Reading a nanobody interface with a putative hydrogenase-specific protease

The target is a putative hydrogenase-specific protease from Synergistales, or possibly one domain of it: MNVIVLGYGNPFRTDDGVGPVGAEAIVQWLEDEGHEVTTWIGQQLLPEVVLELEGKDLAIFVDASVEQYPECFRICEVLPSADLDGLNLHTCTPGWIMHLAMQMNVNVPKMIMITISGANFDFGDSLSKLCLERMNNALESFKKYFAHIF

The starting binder is a nanobody of 120 residues: QLQLQESGPGLVKPSETLSLTCTVSGGSVSSAIYYWSWIRQPPGKGLEWIGHILAGILTRYNPSLKNRVTISVDTSKNQFSLKLSSVTAADTAVYYCARAPLENRKETSRGQGTLVTVSS

In silico complex, binder last:
Amino acid sequence: MNVIVLGYGNPFRTDDGVGPVGAEAIVQWLEDEGHEVTTWIGQQLLPEVVLELEGKDLAIFVDASVEQYPECFRICEVLPSADLDGLNLHTCTPGWIMHLAMQMNVNVPKMIMITISGANFDFGDSLSKLCLERMNNALESFKKYFAHIF
Amino acid sequence: QLQLQESGPGLVKPSETLSLTCTVSGGSVSSAIYYWSWIRQPPGKGLEWIGHILAGILTRYNPSLKNRVTISVDTSKNQFSLKLSSVTAADTAVYYCARAPLENRKETSRGQGTLVTVSS
Repeated sequence: MNVIVLGYGNPFRTDDGVGPVGAEAIVQWLEDEGHEVTTWIGQQLLPEVVLELEGKDLAIFVDASVEQYPECFRICEVLPSADLDGLNLHTCTPGWIMHLAMQMNVNVPKMIMITISGANFDFGDSLSKLCLERMNNALESFKKYFAHIF
Repeated sequence: QLQLQESGPGLVKPSETLSLTCTVSGGSVSSAIYYWSWIRQPPGKGLEWIGHILAGILTRYNPSLKNRVTISVDTSKNQFSLKLSSVTAADTAVYYCARAPLENRKETSRGQGTLVTVSS
């Protein structure tokens, strides 16, 4: 498959940097499985991301959350949303990116969101050990999810 | 100012394990924004990427080295290490440690290098 993996977050806020690192872990696994993979890394999603979706079979978004999920991560399919955010009107979300792509008549691939519960968001450029463990668990769960869907 | 210094034996016998350490100062080996890499240059040849580590845990290795490579981190000493098993004369090279940012993977720093000779 032709896959794009988008990892985002502020890498100087400790576990908010798990998006980019988690994305790289997903990229490595997908490439080892023989897929063609594009990597997109940034501090936040931008509207220009819509252009990167063209020609892709799958888009995977990887981000941190302050929300403490029961498994300390969540994997879900992205649904379109006309709102700019769930909590902040100035933040692009995967759902808003999907909505914008549909309005621009860009063929939208399947879009999946992987969200990892961060344990520490203080200033710092290293992930906490707990967040690294959560990321590894999310990666293992994603491998099973991917095998089930495809 | 970031400094990278390779250390380890300069002579290794065939079939043994090559072991090198890179000591980092002016930065953190556990940083989530940098790859910490090993590269080498055999005599009269170009540079060859051996592998890297990100965030102290996420490793990737050159497939041509046939799973002979291990890269690890010692955060207490701020070091990262290379082990290359079952060496032959073809593994004789100048070995470098290096750093590259995650976002663009363009090397920003490299150590001075250390020659490792594989010989009986």

Residues are numbered sequentially along each chain, not by an antibody scheme. The site centers on a target helix carrying Pro20, Val21, Glu24, Ala25, Gln28, Glu31 and Asp32. Around it lie the target's loop residues Pro11, Phe12 and Asp125 to Leu127, a strand bearing Ile41, and another helix bearing Leu132. Of the nanobody's three binding loops, CDR1 meets mainly the target loops, while CDR2 and CDR3 rest on the central helix.

Every structure and outcome here is computed, and none comes from a binding experiment. Each candidate is made from, and compared with, the best design so far, called the template.

What does L102F do in CDR3? It is predicted to be tolerated, and the template stays as it is. The binder's Leu102 lies against target Pro20 and Glu24. Phenylalanine keeps those contacts and extends to target Ile41, but the added reach brings no clear benefit.

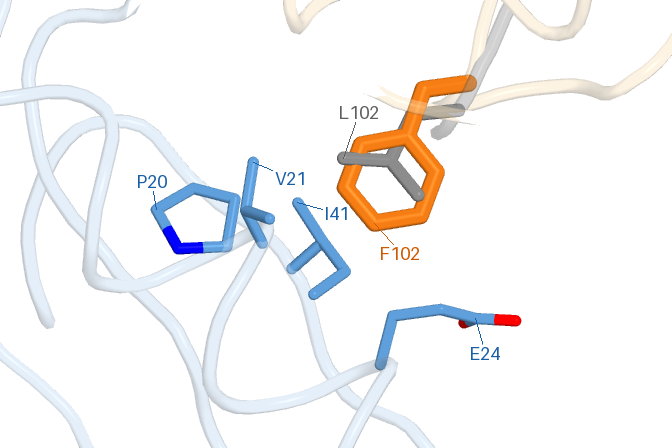
L102F beside target Pro20, Val21, Glu24 and Ile41, with the old side chain gray, the new one orange and target residues blue. These views use one predicted model apiece and draw its polar contacts as dashes; the text follows the consensus of the predictions, so the two can differ.

How does Y35S fare in CDR1? The modelled interaction gets weaker, so the edit is dropped. The binder's Tyr35 both rests against target Glu24 and hydrogen-bonds to it, whereas the short serine makes no lasting contact. Ring and hydrogen bond vanish together, so this candidate cannot tell us which matters.

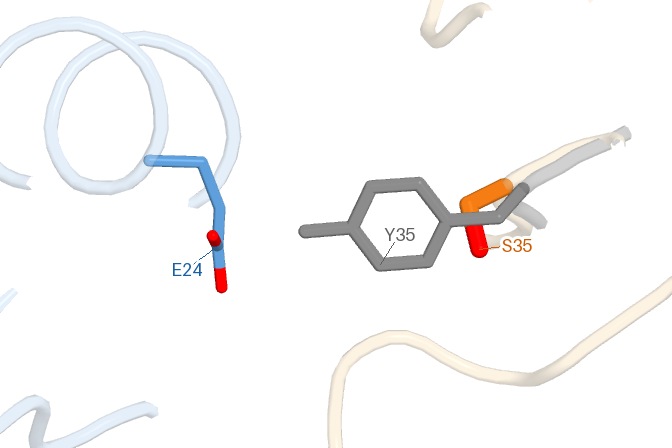
Y35S shown with target Glu24.

What follows from I57V in CDR2? It is predicted to strengthen binding, and this candidate becomes the template. Both side chains touch target Leu132. Valine keeps the branched, nonpolar shape with one carbon fewer and may fit more easily, though the contacts alone do not explain the gain.

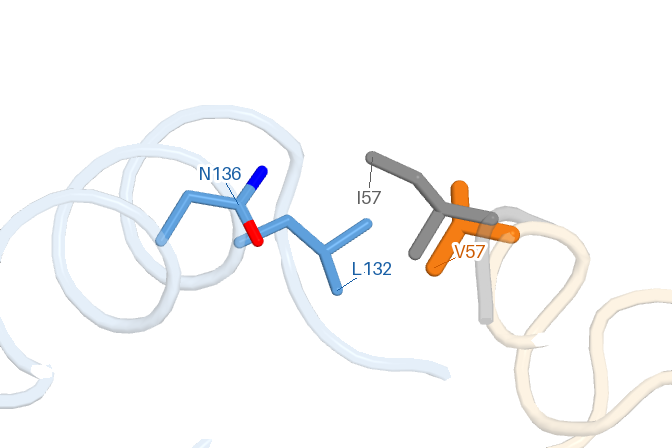
I57V near target Leu132 and Asn136.

Suppose CDR1 receives I33A: what happens? The edit is predicted to be advantageous and is carried forward. Alanine sits against target Pro11 and Phe12, just as isoleucine does. A methyl group is apparently enough for this nonpolar patch, and the larger side chain may be more than the space comfortably holds.

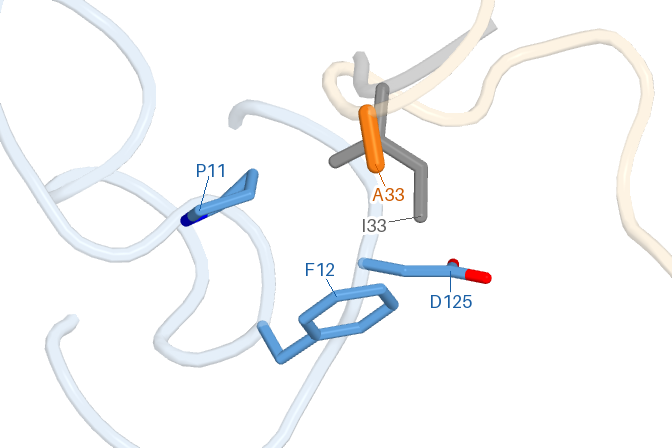
I33A with target Pro11, Phe12 and Asp125.

What about R60L in CDR2? It is predicted to be severely damaging and is not kept. In the template, the binder's Arg60 forms a salt bridge with target Glu31. Leucine has no charge to offer that carboxylate, which is a plausible cause, but this candidate cannot be placed reliably on the target, so its contacts are unknown.

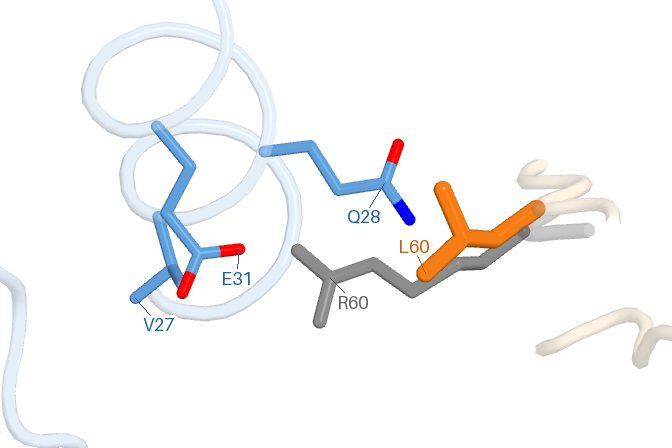
R60L alongside target Val27, Gln28 and Glu31.

Where does A32S, in CDR1, leave the design? Predicted binding is about the same, and the template keeps alanine. The binder's Ala32 makes a backbone-to-backbone hydrogen bond with target Asp125 and touches target Leu127. Serine preserves that bond and adds one to the same target backbone, but gives up Leu127; elsewhere, binder Glu103 comes against target Gly42. The gains and the loss may simply offset each other.

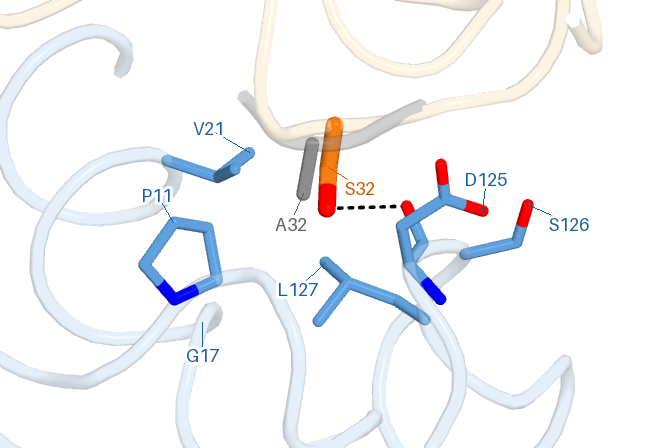
A32S among target Pro11, Val21, Asp125, Ser126 and Leu127.

How does the interface respond to R60Y? The modelled interaction becomes much weaker, and arginine stays. Tyrosine lies against target Gln28 and hydrogen-bonds to the backbone of target Glu24, but the salt bridge to Glu31 is gone. With both an aliphatic and an aromatic replacement faring badly, the likely requirement is a positive charge facing this acidic end of the helix.

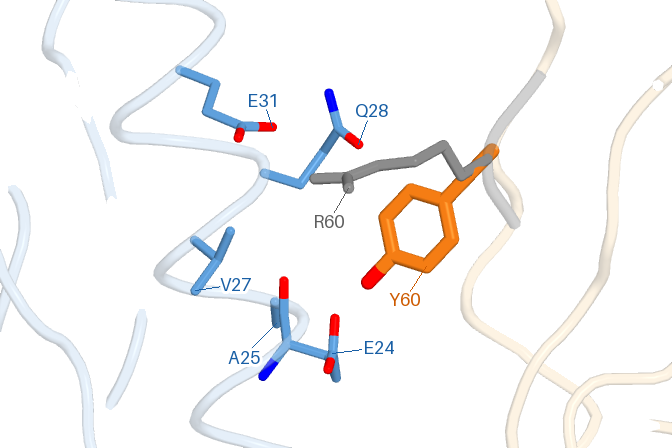
R60Y with target Glu24, Gln28 and Glu31.

What comes of A33G in CDR1? It is predicted to weaken binding, so alanine remains. Without the methyl group that meets target Pro11 and Phe12, glycine only grazes Pro11, and it may also loosen the binder's loop. Alanine outranks both isoleucine and glycine, which suggests that this patch suits a small side chain but still needs one.

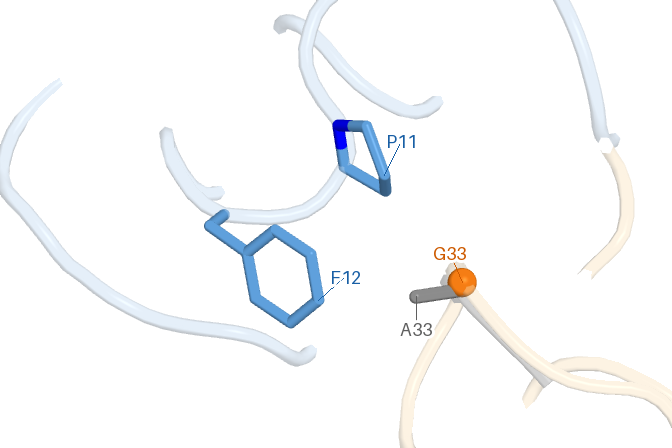
A33G next to target Pro11 and Phe12.

And if CDR1 takes Y35F? The modelled interaction gets stronger, and the edit joins the template. Phenylalanine still rests against target Glu24 but lacks the hydroxyl that hydrogen-bonds to it. Read beside Y35S, this points to the ring as the useful part. A hydrogen bond must repay the cost of stripping water from its partners, and this one may not.

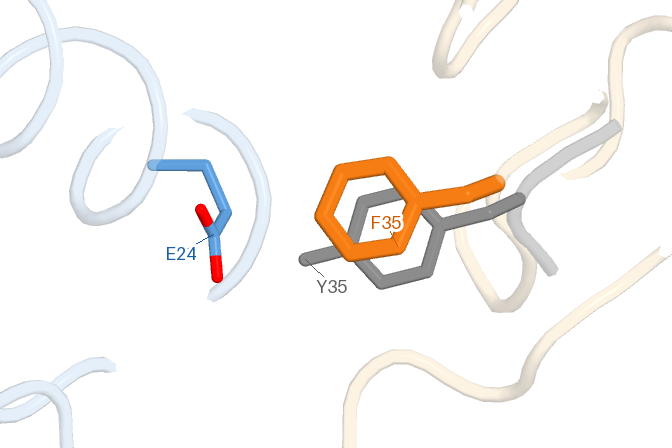
Y35F beside target Glu24.

What does L102F do on the present template? Here it is predicted to weaken binding greatly, and leucine is retained. Phenylalanine again adds target Ile41 to the contacts with Pro20 and Glu24, but now binder Ala32 loses touch with target Leu127. The template has gained I57V, I33A and Y35F since this edit was tolerated. Together they may seat the binder so that the ring no longer fits without disturbing CDR1.

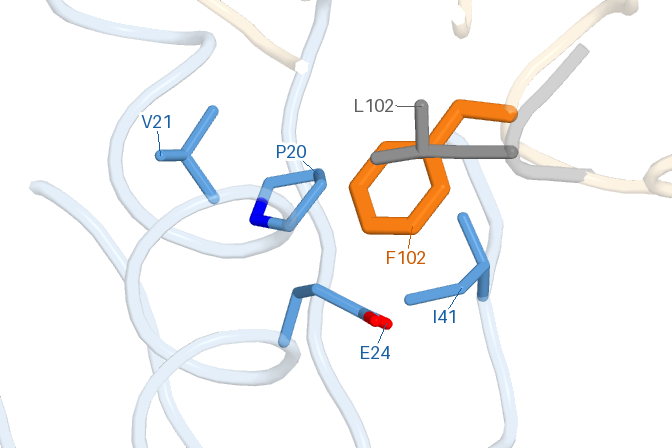
L102F among target Pro20, Val21, Glu24 and Ile41.

How does L102R compare with the template? It is predicted to be highly damaging and is set aside. Arginine keeps leucine's contact with target Pro20 but loses that with Glu24, forming no salt bridge despite the opposite charges. Binder Ala32 again parts from target Leu127. On this template, the position seems to suit a nonpolar side chain of moderate size.

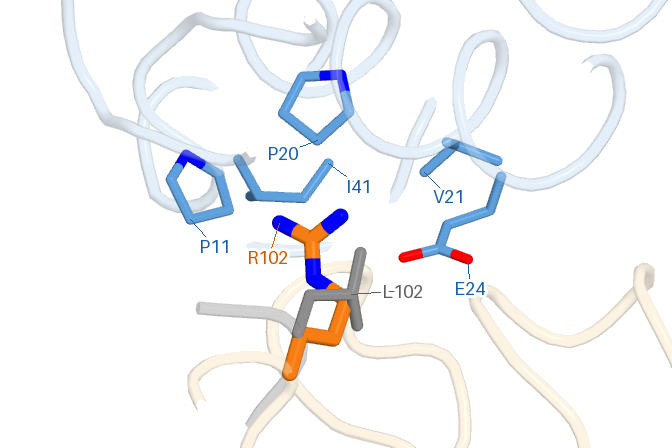
L102R with target Pro11, Pro20, Val21, Glu24 and Ile41.

What is the effect of A32Y in CDR1? Predicted binding falls sharply, and the template is unchanged. Tyrosine keeps the backbone bond to target Asp125, hydrogen-bonds to the backbones of target Pro11 and Thr14, and spreads over Pro11, Gly17, Val21 and Asp125 to Leu127. Meanwhile, binder Ser30 loses its hydrogen bonds to target Ser126. The bulky ring probably displaces the neighboring stretch of CDR1, at a cost its own contacts do not repay.

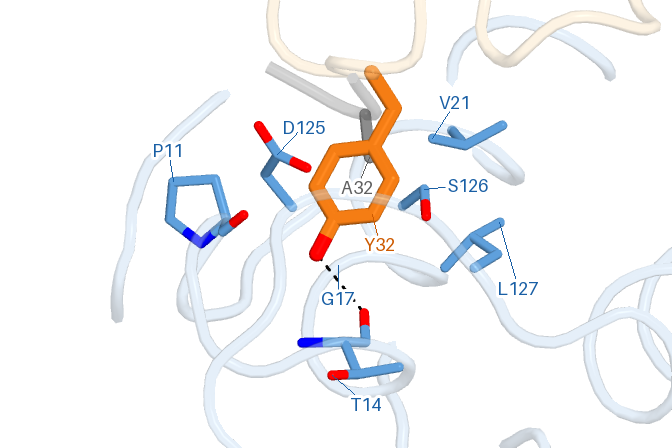
A32Y amid target Pro11, Thr14, Gly17, Val21, Asp125, Ser126 and Leu127.

What happens when L54N and L58V enter CDR2 together? The pair is predicted to be very damaging, and neither edit is kept. In the template, binder Leu54 covers target Val21 and Glu24, and binder Leu58 covers target Glu24 and Ala25. Making one polar and shortening the other may spoil this nonpolar cover over the helix. No trustworthy bound arrangement emerges, however, and the blame cannot be assigned to either edit alone.

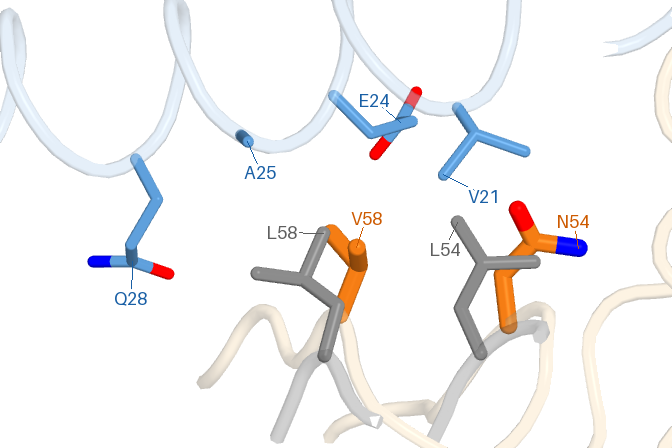
L54N and L58V with target Val21, Glu24, Ala25 and Gln28.

How do S30T in CDR1 and P101D in CDR3 fare as a pair? They are predicted to strengthen binding, and both pass into the template. Threonine keeps serine's hydrogen bonding to target Ser126, backbone bond included, while neither proline nor aspartate at binder position 101 steadily touches the target. The contacts therefore do not explain the gain. A change in loop shape is possible, but neither edit can be credited separately.

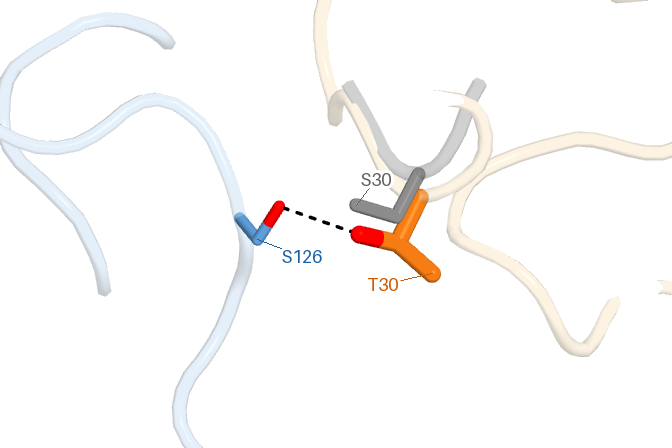
S30T beside target Ser126.

What does L58F bring to CDR2? The modelled interaction gets weaker, so leucine stays. Phenylalanine keeps target Ala25, leaves Glu24, and reaches target Val21, Met135 and Leu139. At the same time, binder Val57 separates from target Leu132, and binder Arg60 loses a salt bridge that it makes with target Asp32 in this template. Accommodating the ring appears to pull its neighbors out of place.

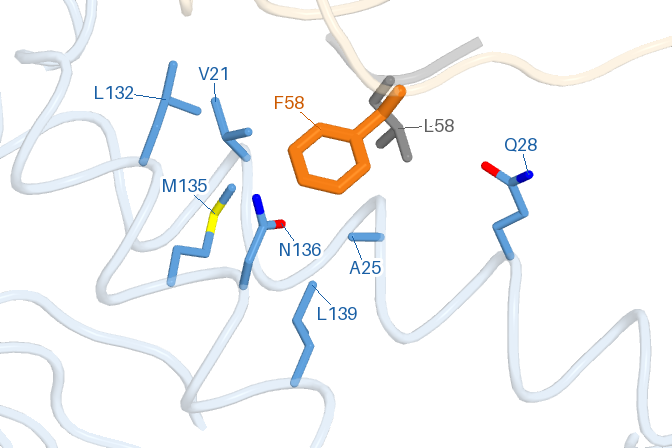
L58F among target Val21, Ala25, Leu132, Met135 and Leu139.

What results from A32S in CDR1 with E103Q in CDR3? The combination is predicted to be tolerated, with no clear gain, and the template stands. Serine retains alanine's contacts with target Asp125 and Leu127 and adds a hydrogen bond to the backbone of target Pro11, while binder Ala33 loses target Phe12. Glutamine lies against target Ile41, as glutamate does. As with A32S alone, a new hydrogen bond accompanies a lost nonpolar contact, and the two may cancel.

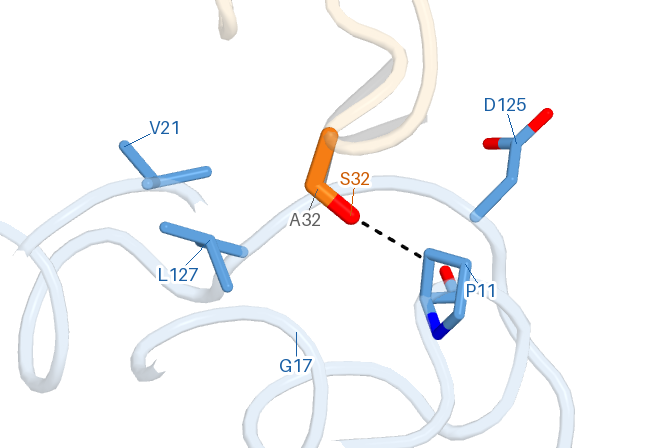
A32S with target Pro11, Gly17, Val21, Asp125 and Leu127.

The best design overall carries S30T, I33A, Y35F, I57V and P101D. Its interface is modelled with confidence, and it is predicted to bind far more strongly than the starting nanobody. Its sequence is: QLQLQESGPGLVKPSETLSLTCTVSGGSVTSAAYFWSWIRQPPGKGLEWIGHILAGVLTRYNPSLKNRVTISVDTSKNQFSLKLSSVTAADTAVYYCARADLENRKETSRGQGTLVTVSS

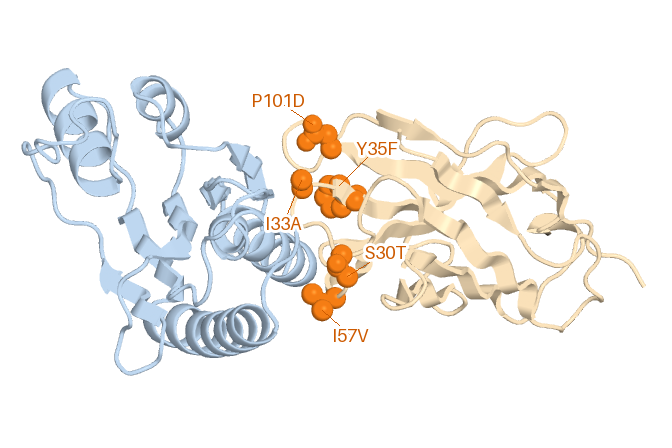
The whole final complex, with the target pale blue, the binder pale orange and the side chains that differ from the start as orange spheres.

What, then, does this target want from a binder? Along the central helix, the predictions favor nonpolar cover with positive charges beside it. The binder's Phe35, Leu54, Ala55, Leu58 and Leu102 cover target Pro20, Val21, Glu24 and Ala25, with a plain aromatic ring preferred at binder position 35. Binder Arg60 pairs with target Glu31 and Asp32 and rests on Gln28, to which binder Thr59 makes a backbone hydrogen bond. Binder Arg105 pairs with target Glu24, though no candidate tests its importance.

Around the helix, the predictions favor small binder side chains: valine at 57 against target Leu132, alanine at 33 against target Pro11 and Phe12, and alanine or serine at 32, where the backbone meets target Asp125. A serine or threonine at binder position 30 maintains the hydrogen bonding to target Ser126. The things to avoid in the binder are an uncharged residue at 60, glycine at 33, serine at 35, the L54N and L58V pair, and extra bulk at 32, 58 or 102, where new local contacts can come at the expense of the rest of the modelled interface.